# Mutating a minibinder against a DUF4440 protein

Target, a DUF4440 domain-containing protein from Alphaproteobacteria: MSDLRAELDAWCQSYVAAFNKEDADAIAAHWTFPAVTTQKGRSFAFKSAEHFAKNTGLLLGFYRAQRVHRVERRIEDVLSLHRDAVSMTVADAMFTDDGTEIVHWQAAYVLQRIDGQWKAVMAVADGETDAWAAHGTPLGG

Starting minibinder, 80 residues: SDSARVDEIIERAAEDFRENPALARALKKPLRAAARGEFAGPPRSPAERRNRAFVREIKKHLRGELPPDDFEYLDRALRR

Structure prediction before any mutation:
């Protein structure tokens, strides 16, 4: 337990690095399946890494069109639910190549330790959706 | 008609993103706008410029995913 925060920091840094490299397969490798995202009172299941990566590929294209150059993530809170399960809230922000902030939001994840590795099984996506809506984009609905 | 076939192609393309309805809608809306000719002429705002950039990213993503006849039909409609 004393190393839990360090392990989650590593997961976050690895996940963000995959986004910064626009590597959809590496992003999907941070998840276990089936996985669920929730937003606006609805749940959506991904049954495979292949479908998740395909969705992520289009999302990366969206970020490119918004001139996103770099993603940053900071852990806000961690709640240990079980020795191999946590909930985690994060603060995310996206920046242009000149360092101008485009959007920021809060998100939440449920992660499970599987075979010694933390994997996301659920994410709450409302914060990102709201941020892109406020930015006037089609992703915000 | 042309618009009905274009809409069917757009809806079919969005089916691959059924696990993320926000992303599915984000695919469909700018494609429909482009197909209606709403992006004719210079961009009217930074937001419109970004939407046009996203249409290009969507097309890159759909090349090879759609049957070639459908992709060509959609692509012609988007070039208006």
């Amino acid at each position: 337990m004393s190393d839990l925060r360090a392990e989650l920091d590593a997961w976050c840094q690895s996940y963000v690095a995959a986004f910064n490299k626009e590597d959809a397969d590496a992003i999907a490798a941070h998840w276990t399946f089936p996985a669920v995202t929730t937003q606006k009172g609805r749940s959506f299941a991904f049954k495979s890494a292949e479908h998740f990566a395909k969705n992520t590929g289009l999302l990366l294209g969206f970020y490119r069109a918004q001139r996103v150059h770099r993603v940053e993530r900071r852990i806000e809170d961690v709640l240990s639910l079980h020795r191999d399960a946590v909930s985690m809230t994060v603060a995310d922000a996206m920046f242009t190549d000149d360092g101008t902030e485009i959007v920021h939001w809060q998100a939440a994840y449920v992660l499970q330790r599987i075979d010694g590795q933390w994997k996301a099984v659920m994410a709450v996506a409302d914060g990102e959706t709201d941020a892109w809506a406020a930015h006037g984009t089609p992703l915000g609905g | 008609s042309d618009s009905a076939r274009v809409d069917e192609i757009i809806e079919r393309a969005a089916e691959d993103f059924r696990e993320n309805p926000a992303l599915a809608r984000a695919l469909k809306k700018p494609l429909r706008a482009a197909a209606r000719g709403e992006f004719a002429g210079p961009p009217r705002s930074p937001a419109e410029r970004r939407n046009r950039a996203f249409v290009r990213e969507i097309k890159k993503h759909l090349r090879g995913e759609l049957p070639p006849d459908d992709f060509e039909y959609l692509d012609r409609a988007l070039r208006r």

The site centres on a target helix running through H51, K54, N55, L58, F62 and Q66, flanked by strand residues F44 to F46 and a C-terminal stretch containing P138 and L139. The binder meets it with its first three helices and the loop after helix 1.

Nothing here is measured in a lab: the structures are predicted, and each effect is judged from a model's assessment of the interface. Each design is compared with its parent, the best design up to that point. All mutations are in the binder.

## 1. D16A, E19Q, L23I, L27F

Predicted affinity is much lower. A16 cannot keep aspartate's salt bridge to target K54, and Q19 lies against target A45 and F46 without glutamate's hydrogen bond to H51. In helix 2, L23 reaches target N55, L58, L59 and L139, whereas isoleucine, branched nearer the backbone, keeps only L58. F27 meets target L58 as leucine does. The starting design remains the parent.

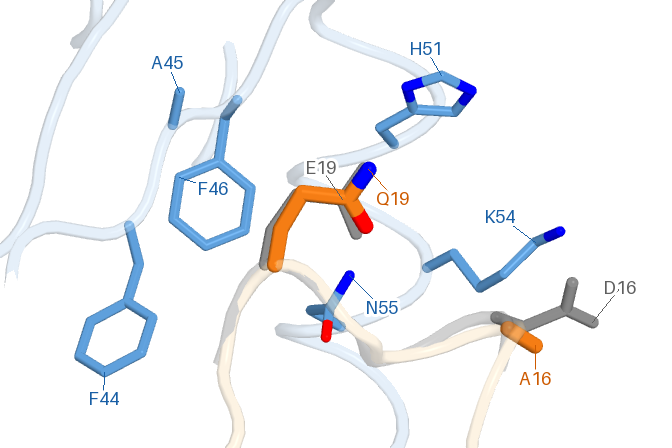
E19Q and D16A near target F46, H51 and K54, with old side chains gray, new ones orange and target residues blue. Each close-up shows one of several predicted models, with close polar atoms joined by dashes; the text counts only contacts that most of the models share.

## 2. D16E, E19N, H61R, P68D

Computed binding is essentially unchanged. E16 preserves the salt bridge to target K54. N19 stays against target F46 and exchanges the H51 hydrogen bond for one to the A45 backbone. R61 keeps histidine's contact with target L58 and bonds to the G57 backbone, while position 68 stays off the interface. Binder E57 loses its salt bridge to target R64. Gains and losses may cancel, and nothing is kept.

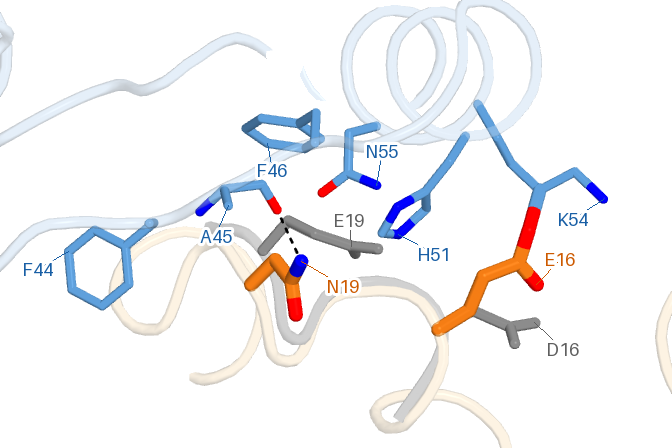
E19N and D16E beside target A45, F46, H51 and K54.

## 3. A22D, L23Y, P30Y, R50T

Computed binding goes down sharply, and the model finds no reliable pose. Tyrosines replace L23 and P30, which rest on target L58 and P138 respectively, and may be too bulky. D22 adds charge near target L139, and threonine is probably too short for R50's hydrogen bond to target Q66. The parent stands.

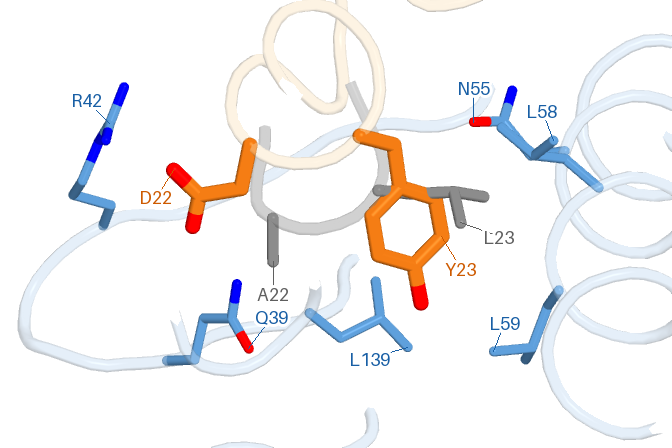
L23Y and A22D with target Q39, L58, L59 and L139.

## 4. L23A, F54M

This pair gives far lower predicted affinity and is discarded. A23 makes no lasting target contact. In helix 3, F54 covers target L58, G61, F62 and A65; methionine keeps the last two and reaches P138 instead. Both mutations withdraw hydrophobic surface from target L58, a plausible cause of the drop.

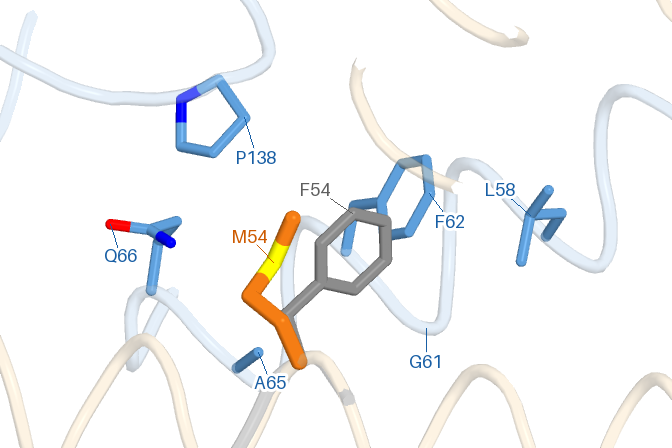
F54M among target L58, G61, F62, A65 and P138.

## 5. L27M, E65M

Predicted affinity is higher. M27 only grazes target L58, where leucine packs, and M65 gives up glutamate's salt bridge to target K54. Binder D16 also loses its bridge to K54, while binder H61 gains a hydrogen bond to the target G57 backbone. These contacts do not readily explain the gain, but they suggest that K54 needs no acidic partner. This design becomes the parent.

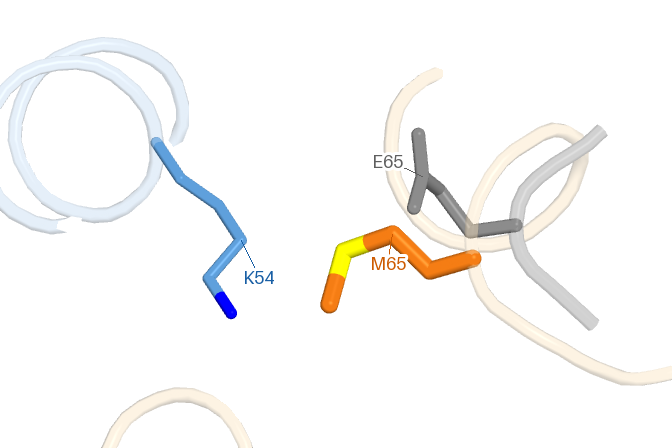
E65M next to target K54.

## 6. E19R, L23M, R25F, E57R

Computed binding falls steeply, with no dependable pose. E57R turns a salt bridge with target R64 into a likely repulsion. E19R reverses the charge beside target F46, and M23 replaces the leucine fitted against target L58 and L59. Any relief from removing R25, near the like charge of target K40, is not enough. Design 5 stays the parent.

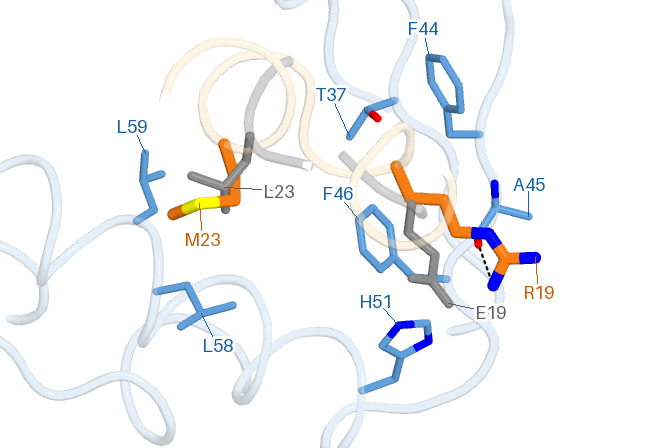
E19R and L23M near target F46, H51, L58 and L59.

## 7. N20Q, F54D

Predicted affinity is far lower, and the complex cannot be placed with confidence. Loop residue N20 has only glancing contact with the target. F54D is the likelier cause, since it puts a small charged group where a ring covers target L58, G61 and F62. Neither mutation is kept.

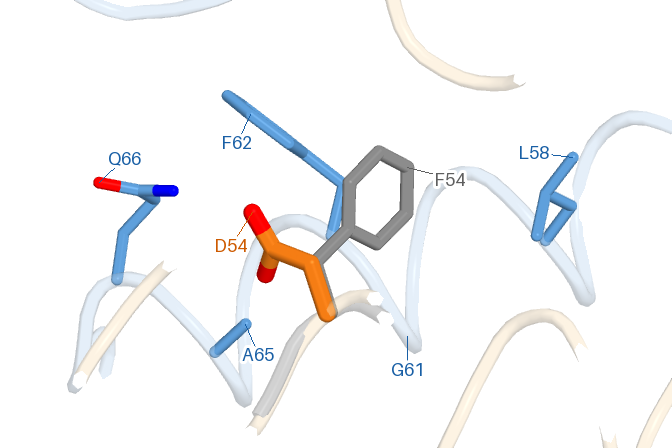
F54D, overlaid on the parent's pose, with target L58, G61 and F62.

## 8. F17I, E19F, L23T, A26V

The result is a large drop in computed binding, without a trustworthy pose. I17 removes the helix 1 ring lying on target K54, N55 and L58, and T23 offers the target's leucines a smaller, more polar partner. F19 and V26 add bulk at target F46 and P138 respectively. The causes cannot be separated, and the parent is unchanged.

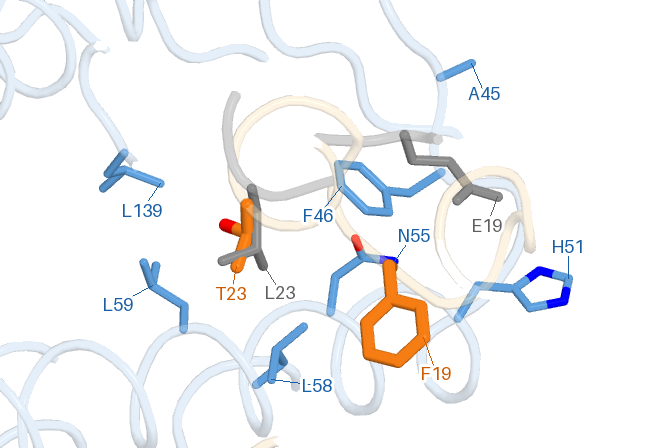
E19F and L23T, overlaid on the parent's pose, near target F46, L58 and L59.

## 9. F17M, L23Q, P30R, M65L

Computed binding goes down a long way. M17 keeps only target L58 of phenylalanine's partners. Q23 bonds to the target N55 backbone but leaves L59 and L139. R30 bonds to the target P138 backbone, and L65 settles against target K54. The new hydrogen bonds apparently cannot replace the lost packing, and the design is dropped.

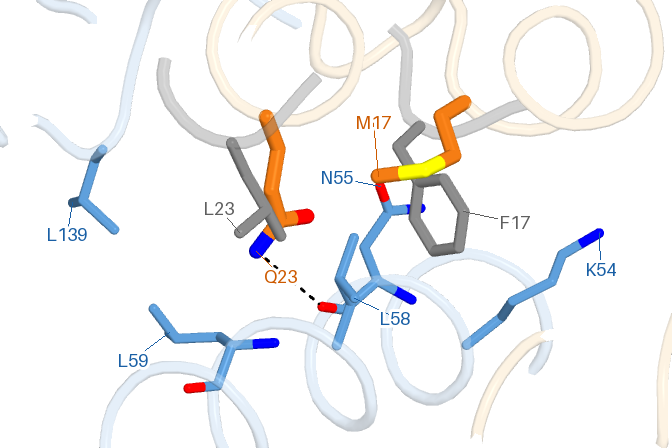
L23Q and F17M beside target K54, N55, L58 and L59.

## 10. D16L, P30V, A47R, H61N

Computed binding goes up. V30 sits against target P138, which the parent's proline only brushes. A47 has no stable contact, but the longer arginine reaches target G136 and bonds to its backbone. N61 stays on target L58, with its backbone hydrogen bond going to L58 instead of G57. Position 16 remains marginal. The added grip on the target's C-terminal stretch may explain the gain, and all four mutations carry forward.

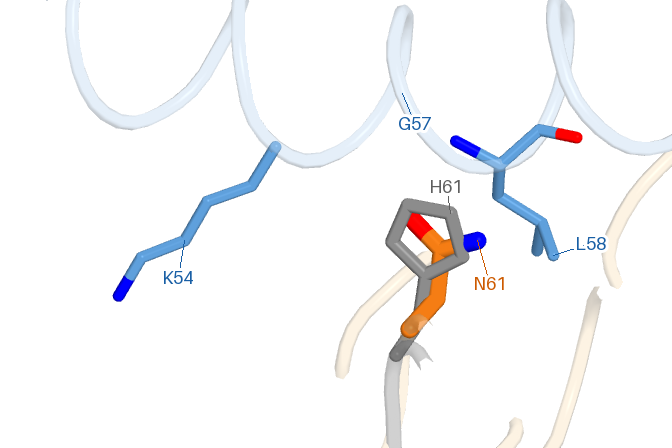
H61N with target K54, G57 and L58.

## 11. A13L, E19N, A22K, F71L

Predicted affinity is much lower. K22 reaches target Q39 and T129, which alanine hardly touches. N19 keeps glutamate's contacts and adds a bond to the target A45 backbone, but binder N61 loses its hold on target L58. Positions 13 and 71 lie off the interface and might alter the binder's own packing. E19N also appears in the neutral design 2, so the others are more suspect. Design 10 remains the parent.

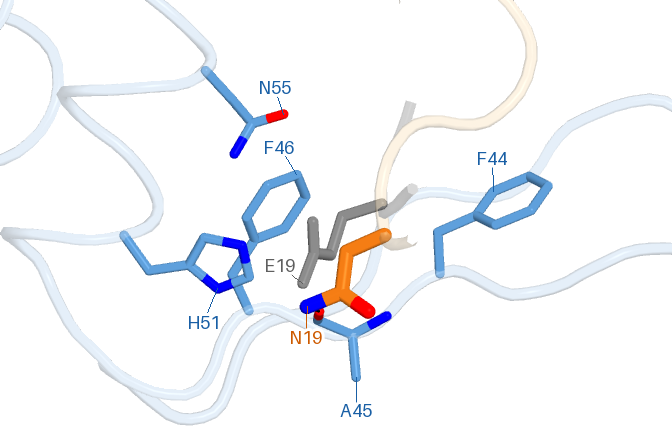
E19N near target A45, F46 and H51.

## 12. E19A, P21N, R50Y, E57F

Computed binding drops heavily, and no convincing pose emerges. Each mutation replaces a contact residue: E19 on target F46 and H51, P21 on target F44, R50 bonded to target Q66, and E57 paired with target R64. Losing several polar links together may be the cause. None is kept.

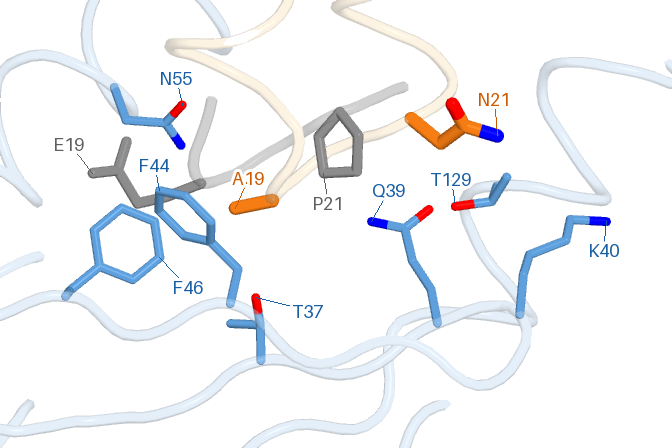
E19A and P21N near target Q39, F44 and F46.

## 13. E19W, L23Y, R50L, N51I

Predicted affinity is far below the parent's, with the pose uncertain. Large rings at 19 and 23 may crowd the target around H51 and L58. L50 cannot hydrogen-bond to target Q66, and I51 changes the side chain resting on target P138. The design is set aside.

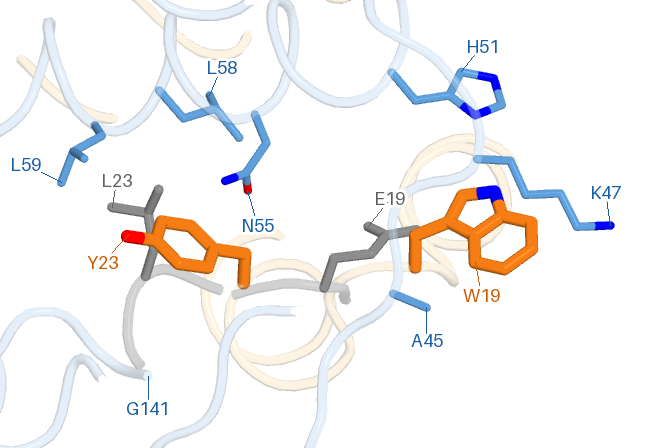
E19W and L23Y with target H51, N55, L58 and L59.

## 14. K29R, F54W, V55A, N61A

Computed binding goes down substantially. Like methionine in design 4, W54 contacts target F62, A65 and P138 but leaves L58 and G61, so a larger ring does not seem to cover this patch better. A61 loses asparagine's hydrogen bond to the target L58 backbone. Position 29 stays peripheral and 55 makes no steady contact. The parent is retained.

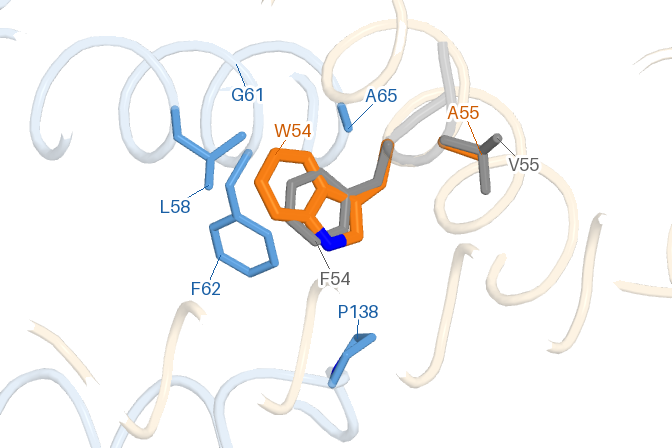
F54W and V55A with target L58, G61, F62 and P138.

## 15. D7E, N20D, K29L, N51D

Predicted affinity is higher. D20 accepts a hydrogen bond from target N55, which asparagine only skims. L29 rests on target G141, where lysine has just a faint contact with P138. D51 stays on target P138, and position 7 is off the interface. Binder R47 now extends along target T137 and P138 and bonds to the G141 backbone. These additions seem to outweigh the lost contacts of binder E19 with target H51 and binder L23 with target L139. This is the new parent.

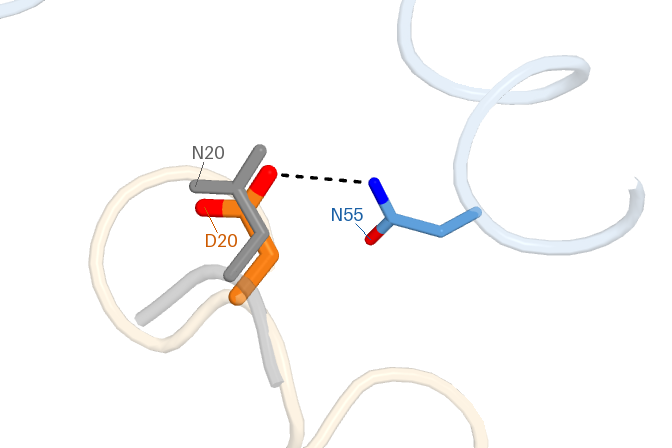
N20D beside target N55.

## 16. R50Y, N61V

Computed binding goes down sharply, leaving no reliable pose. The parent's R50 bonds to both target Q66 and the G136 backbone, which a rigid tyrosine is unlikely to match. Valine's side chain cannot make N61's hydrogen bond to the target L58 backbone. Both mutations are discarded.

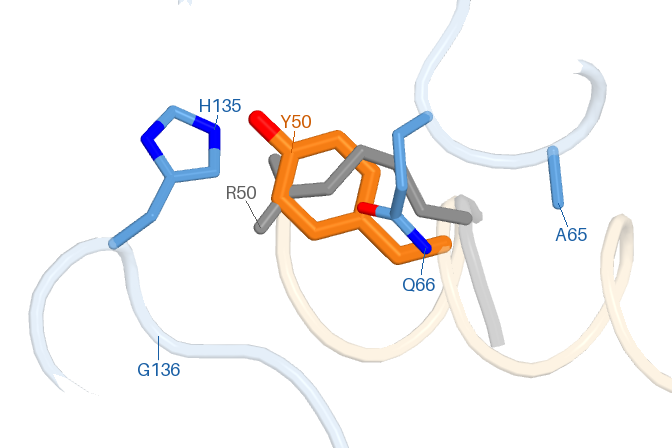
R50Y, overlaid on the parent's pose, near target Q66, H135 and G136.

## 17. L23N, N61V

Predicted affinity is much lower. Polar N23 touches target L58 and L139 but loses L59, V61 drops the backbone hydrogen bond, and binder D20 loses its bond to target N55. A pose survives despite N61V, which points to R50Y in the loss of design 16's pose. The parent stands.

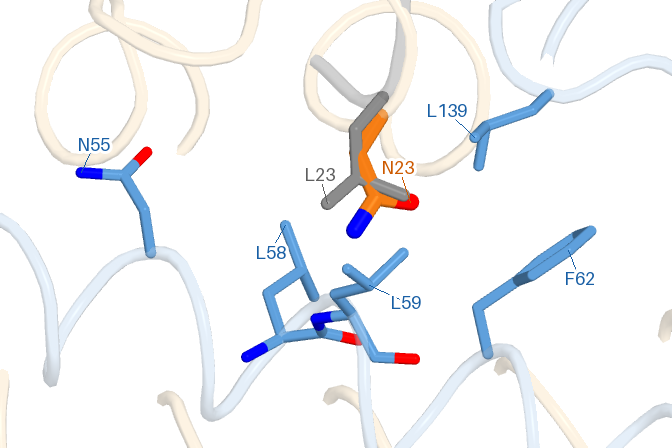
L23N among target N55, L58, L59 and L139.

## What the target wants

The best is design 15, which combines the mutations of designs 5, 10 and 15 and has a confidently modelled interface and far higher predicted affinity than the start.

Final sequence: SDSARVEEIIERAAELFREDPALARAMKLVLRAAARGEFAGPPRSPRERRDRAFVREIKKNLRGMLPPDDFEYLDRALRR

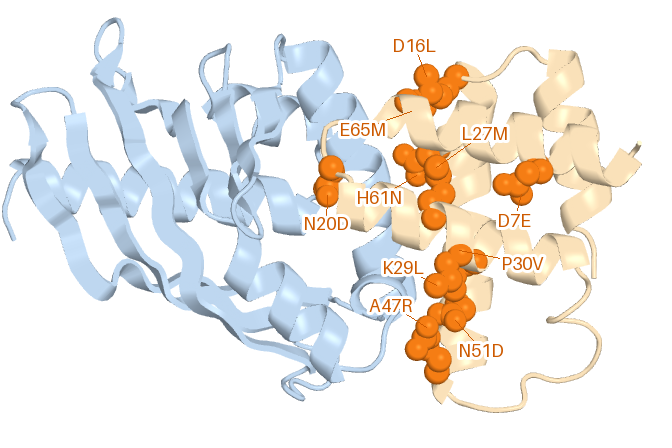
The final complex, with the target pale blue, the binder pale orange and mutated side chains as orange spheres.

The predictions favor a hydrophobic centre of binder F17, L23 and F54 around target L58, with L23 also on L59 and F54 on G61 and F62. Every design replacing one of them has much lower computed binding, though each carries other mutations too.

At the target's C-terminal stretch, the predictions favor nonpolar binder residues A26, L29 and V30, with R47 long enough to reach the backbone. Around the edge they favor polar links from binder to target: D20 to N55, R50 to Q66 and G136, E57 to R64, and N61 to the L58 backbone. Acidic partners for target K54 appear dispensable.

The changes to avoid, on these predictions, are shrinking, enlarging or adding polarity to the central hydrophobic residues, replacing binder R50, and probably facing target R64 with a positive charge.